A nanobody against a Paenibacillus multi-ubiquitin domain-containing protein

The target is a multi-ubiquitin domain-containing protein from Paenibacillus, possibly a single domain of it: MKPEDQEKDKNVQIFVNARPKTVEKKKLSYREVVELAFGSFDPNPSVVYTVTYSKGINDAKGSLVDGKDVMVHIGMVFHVTKTDKS

The starting nanobody, numbered sequentially along its chain, is: EVQLVESGGGLVQPGGSLRLSCTASGMIFSILAMGWYRQAPGNQRELAATIFDNGDTYYADSVKGRFTISRDKNTVYLQMNSLKPEDTAVYYCHLELRRGKYDSADYWGQGTQVTVSS

Structure prediction before any mutation:
């Protein structure tokens, strides 16, 4: 493994709610994806974010939940919705 | 106000070349990326090439080796060589500005038609 071969500082473009976003090629957490979508993350427990993705590594798709992350892949597509139950 | 001015499209024969340019103005935030997307009739808009603020570039597999993206200050260029009929599309300039760590704004040009007729 080369010292520089840890995917540091390489940028890729992904899509969050149909908008292109430039991110480093690394894991993104649930919270980070929400921040990409809305510019912030509301910590109020009455707020629920639903995060889904497609076009991940090996054409992966699924859901991302709080406390989890996913490795980004160039052209990966995220959809994020916000629901306030208060 | 952010403005994008595109030029360089047109009609060419297969094997021909075109150079697209796009100049951005009116920004109050730093440029994170500039690039070109394309949309053929009946298809979704797809990324063709991007140049990032650190100078790194990305090309879709379908254009790699034939297209070259470059940037000089606020102007991005796409040199398109060895054009094929399947390159026919409207090409859109894309600009991404960094407003914060996870906060960016994106802007699109009006599009310029590239037609490669056999």
């Amino acid at each position: 493994m080369k010292p520089e071969d840890q995917e540091k500082d390489k940028n890729v473009q992904i899509f969050v709610n149909a908008r292109p976003k430039t991110v480093e090629k690394k894991k993104l957490s649930y919270r980070e994806v929400v921040e990409l979508a809305f510019g912030s993350f509301d910590p109020n427990p009455s707020v629920v974010y639903t995060v889904t993705y497609s076009k991940g590594i090996n054409d992966a798709k699924g859901s991302l939940v709080d406390g989890k992350d996913v490795m980004v892949h160039i052209g990966m597509v995220f959809h994020v919705t916000k629901t306030d139950k208060s | 106000e952010v403005q994008l001015v595109e030029s360089g499209g047109g009609l060419v024969q297969p094997g021909g070349s075109l150079r697209l340019s796009c100049t951005a103005s009116g920004m109050i935030f730093s440029i994170l990326a500039m690039g070109w997307y394309r949309q053929a009739p009946g298809n979704q808009r797809e990324l063709a090439a991007t140049i990032f603020d650190n100078g790194d570039t990305y090309y879709a597999d379908s254009v790699k080796g034939r297209f070259t993206i470059s940037r000089d200050k606020n102007t991005v260029y796409l040199q398109m060589n060895s054009l094929k009929p399947e390159d026919t599309a409207v090409y859109y300039c894309h600009l991404e500005l960094r407003r914060g760590k996870y906060d960016s704004a994106d802007y699109w040009g009006q599009g310029t038609q590239v037609t490669v007729s056999s």

None of these binders has been made or assayed, so all structures and effects on binding are computed predictions.

The first candidate combines F29→Y in CDR1 with D106→N in CDR3 and is predicted to impair binding severely. F29 has no steady contact with the target, whereas D106 forms a salt bridge with target R19 that a neutral amide cannot keep. The candidate cannot be placed reliably, and neither replacement can be singled out. The starting design remains the template, the best design so far.

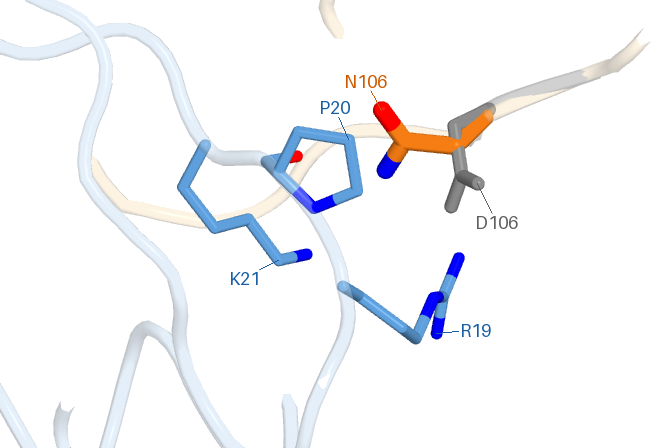
D106→N laid onto the earlier pose beside target R19, P20 and K21, with the old side chain gray, the new one orange and target residues blue. Only one of the repeated predictions is pictured each time, with dashes for its possible hydrogen bonds; the text counts only contacts that most of the models share.

Pairing Y58→S in CDR2 with Y102→L in CDR3 is predicted to improve binding. Y58 rests against target I74, which serine only grazes. Leucine gives up the hydrogen bond from Y102 to target E32 but still lies against helix residues E32, E35 and L36, suggesting that nonpolar contact is enough there. Binder L32 also loses contact with target T22. The gain belongs to the pair, and both replacements enter the template.

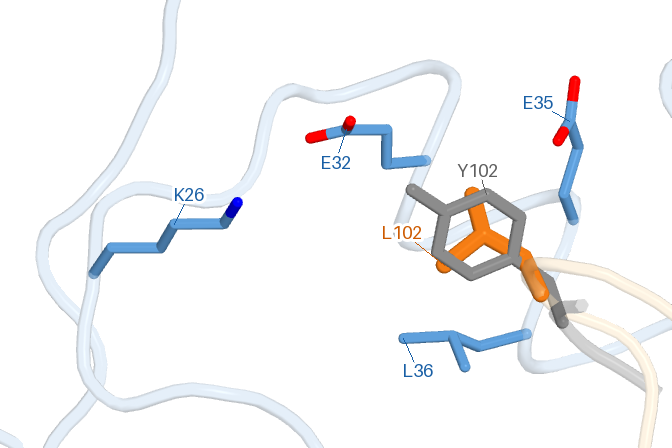
Y102→L beside target E32, E35 and L36.

With H94→Y in CDR3, predicted binding is essentially unchanged. Both rings sit against target P20, and tyrosine adds a hydrogen bond to target Q13. That glutamine already bonds to binder Y37 and T50, so another partner may be worth little. The template keeps histidine.

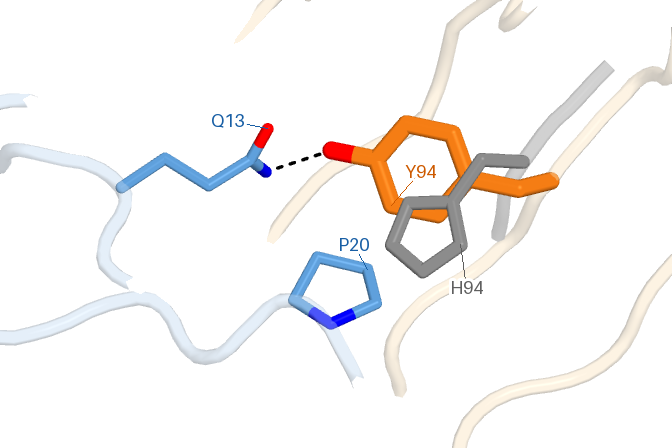
H94→Y with target Q13 and P20.

D56→R in CDR2, together with H94→F, is predicted to impair binding greatly. D56 has no stable target contact, while H94 lies on target P20. Phenylalanine keeps a ring but removes its polarity, and arginine reverses a charge near the target's lysine-rich N-terminal stretch. Either might matter, but no dependable complex emerges to distinguish them.

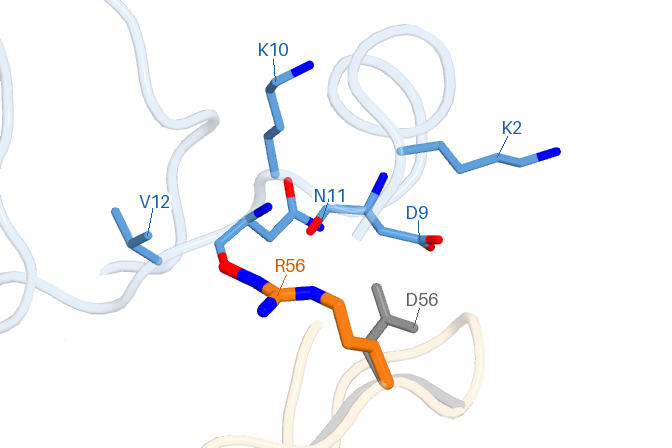
D56→R near target K2, D9, K10, N11 and V12.

On its own, D56→V is predicted to impair binding sharply, and the nanobody's placement becomes uncertain. Since the aspartate has no steady contact to lose, the interface does not explain this. Perhaps a branched, nonpolar side chain suits this part of CDR2 poorly.

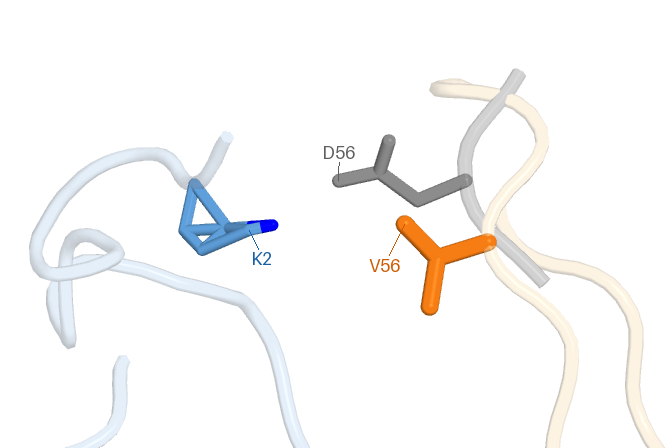
D56→V with target K2.

Restoring tyrosine with L102→Y while making S104→A in CDR3 is predicted to impair binding heavily, leaving no trustworthy pose. L102 covers the target helix, and S104 hydrogen-bonds to target K21 through both backbone and side chain. The starting design accommodates Y102, so suspicion falls on the missing serine hydroxyl, although this pair does not isolate it.

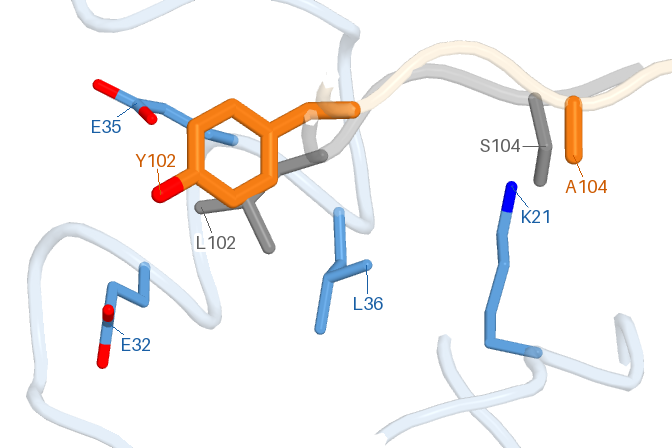
L102→Y and S104→A with target K21, E32, E35 and L36.

The CDR2 replacement T50→H is predicted to impair binding substantially. Threonine both touches target Q13 and hydrogen-bonds to it, whereas histidine keeps the contact without the bond. A small hydroxyl-bearing side chain seems to meet this strand residue at a geometry the larger ring cannot match.

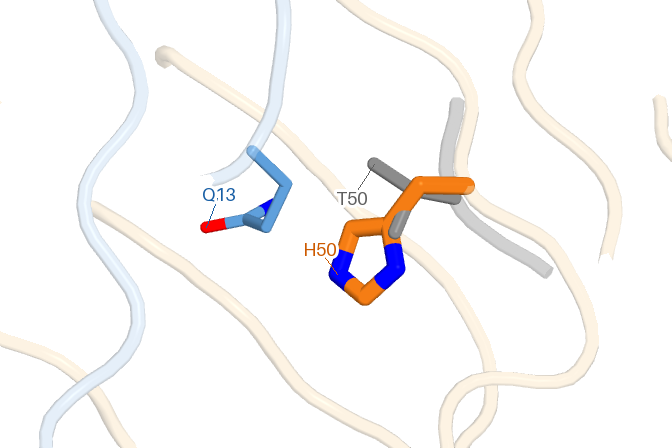
T50→H against target Q13.

For the neighbouring CDR3 replacements S104→D and A105→Q, the prediction is greatly impaired binding. S104 bonds to target K21, and A105 only brushes target R19. An aspartate beside a lysine looks attractive, but the candidate finds no convincing position on the target. The added charge or the bulk of either residue may disturb the loop.

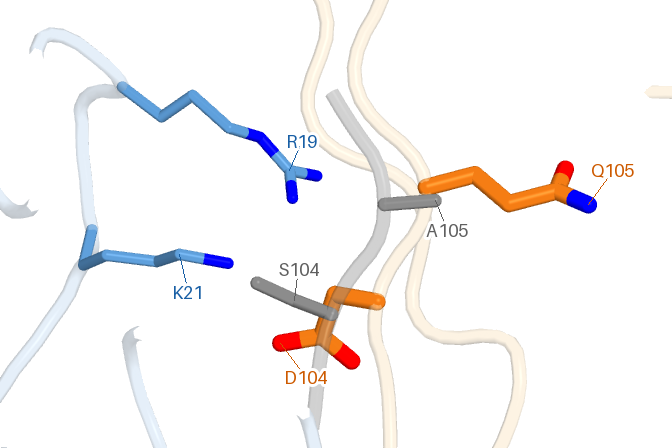
S104→D and A105→Q beside target R19 and K21.

D56→Q is predicted to improve binding. Where aspartate makes no lasting contact, glutamine lies against target K8, D9 and N11 and hydrogen-bonds to the backbone of K8 and N11. Its extra reach and neutral amide, which can both donate and accept hydrogen bonds, probably suit this exposed backbone better than aspartate or valine does. Q56 joins the template.

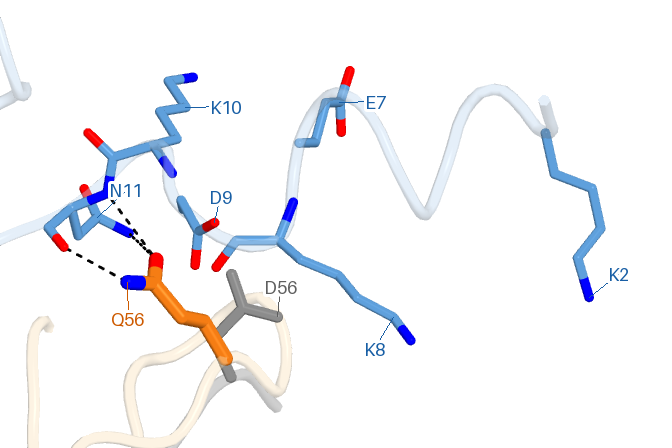
D56→Q along target K8, D9, K10 and N11.

Making S104→A and D106→S together is predicted to impair binding severely. The pair removes the serine hydroxyl that bonds to target K21 and the charge that pairs with target R19. No reliable pose remains, and the cost cannot be divided between them.

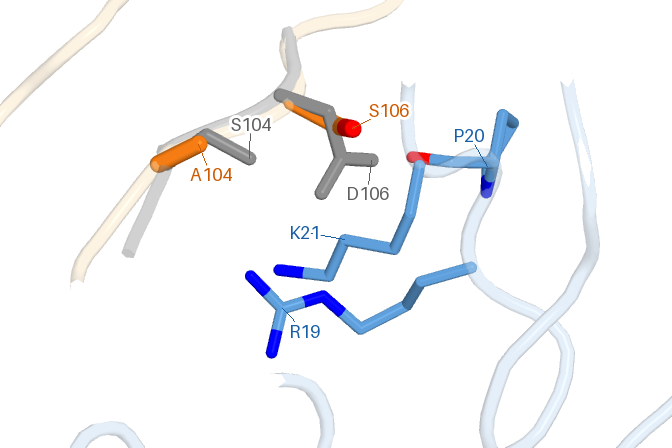
S104→A and D106→S laid onto the earlier pose near target R19, P20 and K21.

Binding is predicted to be strongly impaired by Q56→D combined with E96→T in CDR3, and the complex is poorly defined. The reversion gives up the glutamine's backbone bonds. E96 lies against target K21 and T22 and hydrogen-bonds to both the backbone and side chain of T22, which the shorter threonine is unlikely to manage. Earlier templates tolerate D56, making E96 the likelier source of trouble, though it is not changed alone.

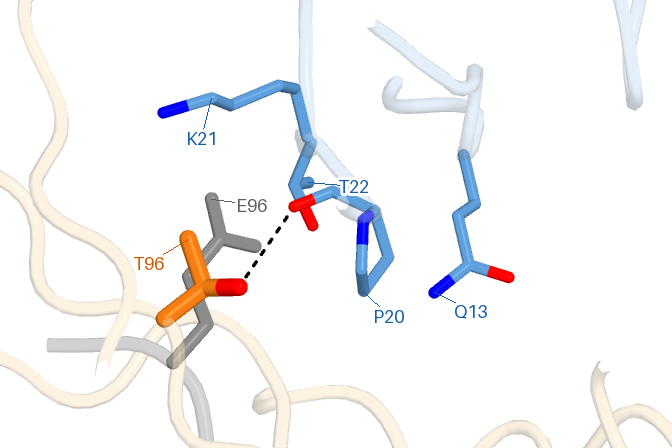
E96→T facing target K21 and T22.

F52→Y in CDR2 is predicted to impair binding drastically. The phenylalanine sits among target N11, Q13 and T22, and with tyrosine no credible docking is found. Only a hydroxyl is added, so the ring tip may have little room, or no suitable partner for a polar group.

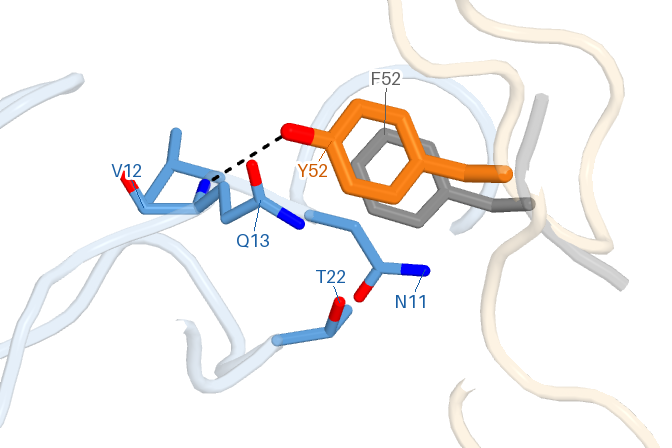
F52→Y among target N11, V12, Q13 and T22.

Made alone, D106→N is predicted to improve binding. The salt bridge to target R19 gives way to a hydrogen bond with the backbone of target P20, while binder F52 loses contact with target Q13. Asparagine can donate a bond to a backbone carbonyl as aspartate cannot, which may outweigh an exposed ion pair. N106 enters the template. The first candidate's setback may therefore reflect F29→Y or its different background.

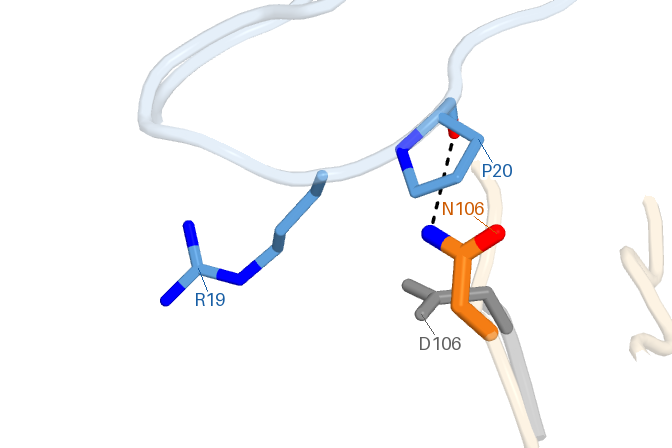
D106→N beside target R19 and P20.

Lengthening that side chain with N106→Q is predicted to impair binding. Glutamine retains the bond to the target P20 backbone and adds contact with R19 and P20, while binder T50 and F52 gain contact with target Q13. These contacts do not account for the decline, though a more flexible side chain may cost more to hold still. Asparagine stays.

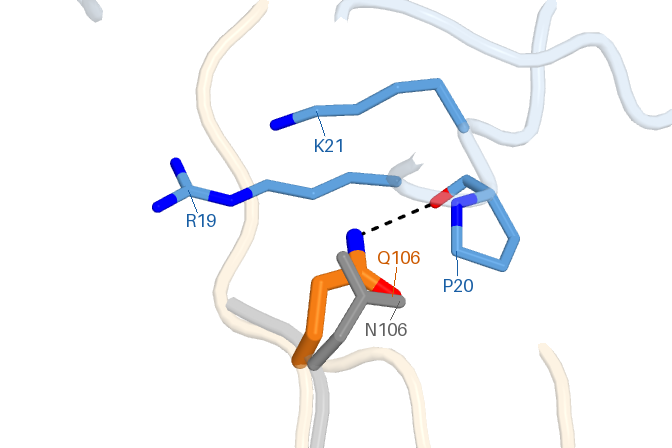
N106→Q with target R19, P20 and K21.

A33→H in CDR1 is predicted to impair binding greatly. Alanine only just reaches target T22, and the histidine candidate has no well-defined pose. That light contact may mark a tight space with room for a methyl group but not a ring.

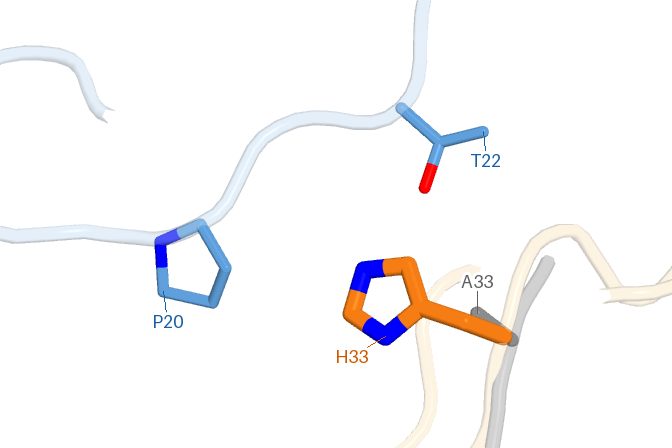
A33→H near target P20 and T22.

The combination of S104→E and N106→D is predicted to impair binding severely. It replaces the residues that bond to target K21 and the P20 backbone with two acids, and the nanobody cannot be positioned with confidence. Reverting to D106 undoes an earlier gain, but the size of the loss suggests that E104 also contributes.

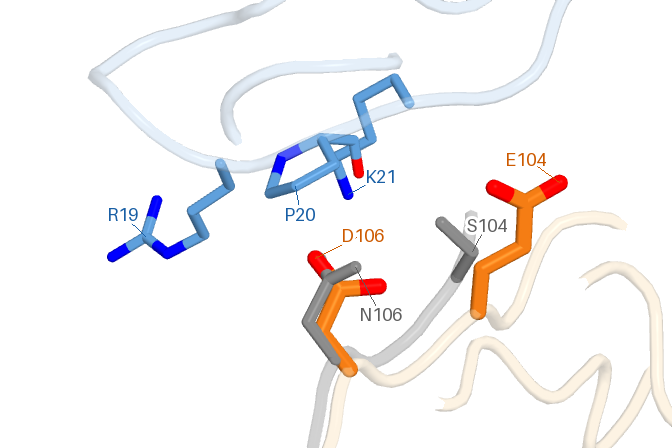
S104→E and N106→D laid onto the earlier pose beside target R19, P20 and K21.

S104→K alone is predicted to impair binding by a wide margin. The serine's bonds to target K21 disappear and the nanobody adopts a different pose, with K104 forming a salt bridge to target D66 but lying near the like charge of target R31. Every candidate that replaces S104 fares badly, consistent with a need for its small size and hydroxyl together.

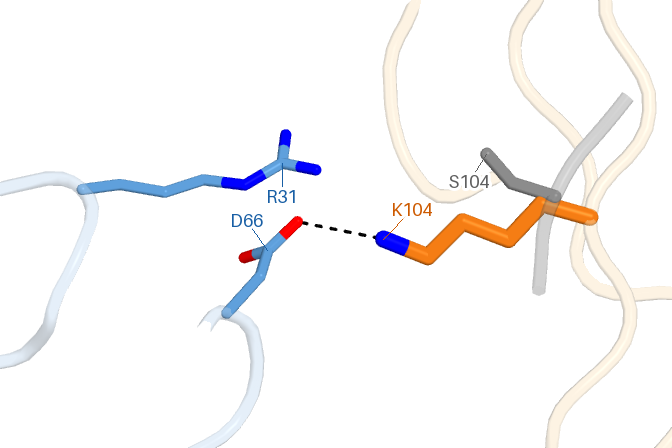
S104→K near target R31 and D66, with the old binder laid onto the new pose.

With N106→R, binding is predicted to be profoundly impaired. Asparagine bonds to the target P20 backbone, whereas the arginine candidate yields no dependable pose. A long, positive side chain is plausibly both too large and repelled by target R19 and K21.

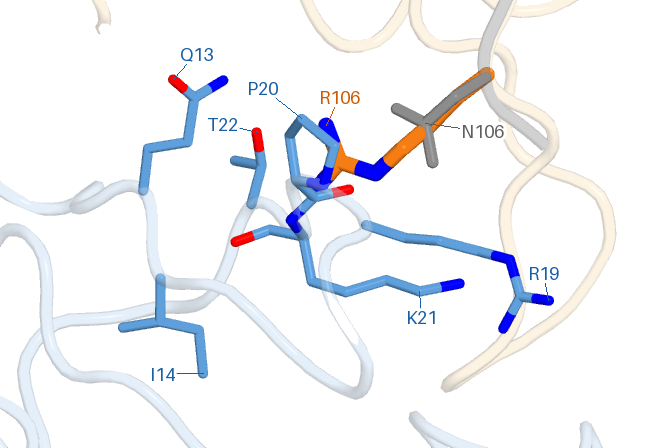
N106→R laid onto the earlier pose near target R19, P20 and K21.

The best design carries D56→Q, Y58→S, Y102→L and D106→N. It is predicted to improve binding greatly over the start, with moderate confidence in the modelled interface. Its sequence is: EVQLVESGGGLVQPGGSLRLSCTASGMIFSILAMGWYRQAPGNQRELAATIFDNGQTSYADSVKGRFTISRDKNTVYLQMNSLKPEDTAVYYCHLELRRGKLDSANYWGQGTQVTVSS

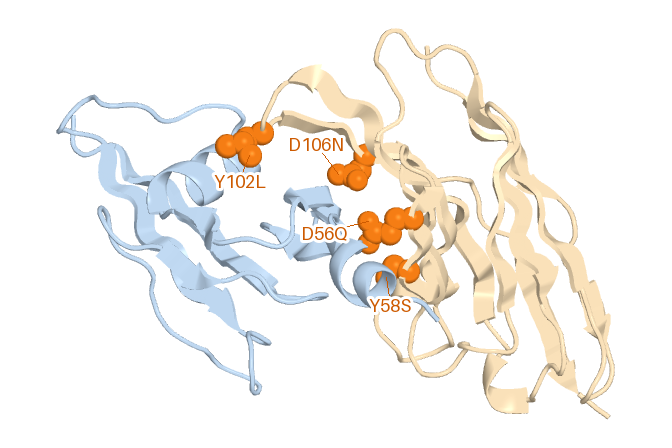
The final complex, with the target pale blue, the binder pale orange and the side chains that differ from the start as orange spheres.

The predictions favor a binder that meets the target's strands with closely fitted polar groups. Along target P20 to T22, these are binder E96 bonding to T22, S104 to K21 and N106 to the P20 backbone. Binder T50 and framework Y37 offer hydroxyls to target Q13, and Q56 reaches target D9 and N11 with a neutral amide. Around these bonds, binder Y37, H94 and W108 put rings against target P20, with Y37 also covering F15 and tyrosine an equal alternative at 94. Binder F52 lies against target N11 and T22, and L32 touches T22 again in the final model. Leucine suffices at binder 102 against the helix, at least alongside serine at 58.

The predictions argue against histidine at binder 33 or 50, a hydroxyl on F52, valine at 56, loss of serine at 104 and longer side chains at 106. The target's R19 and K21 may seem to invite acidic partners, but the preferred residues at binder 104 and 106 are small, neutral and able to hydrogen-bond.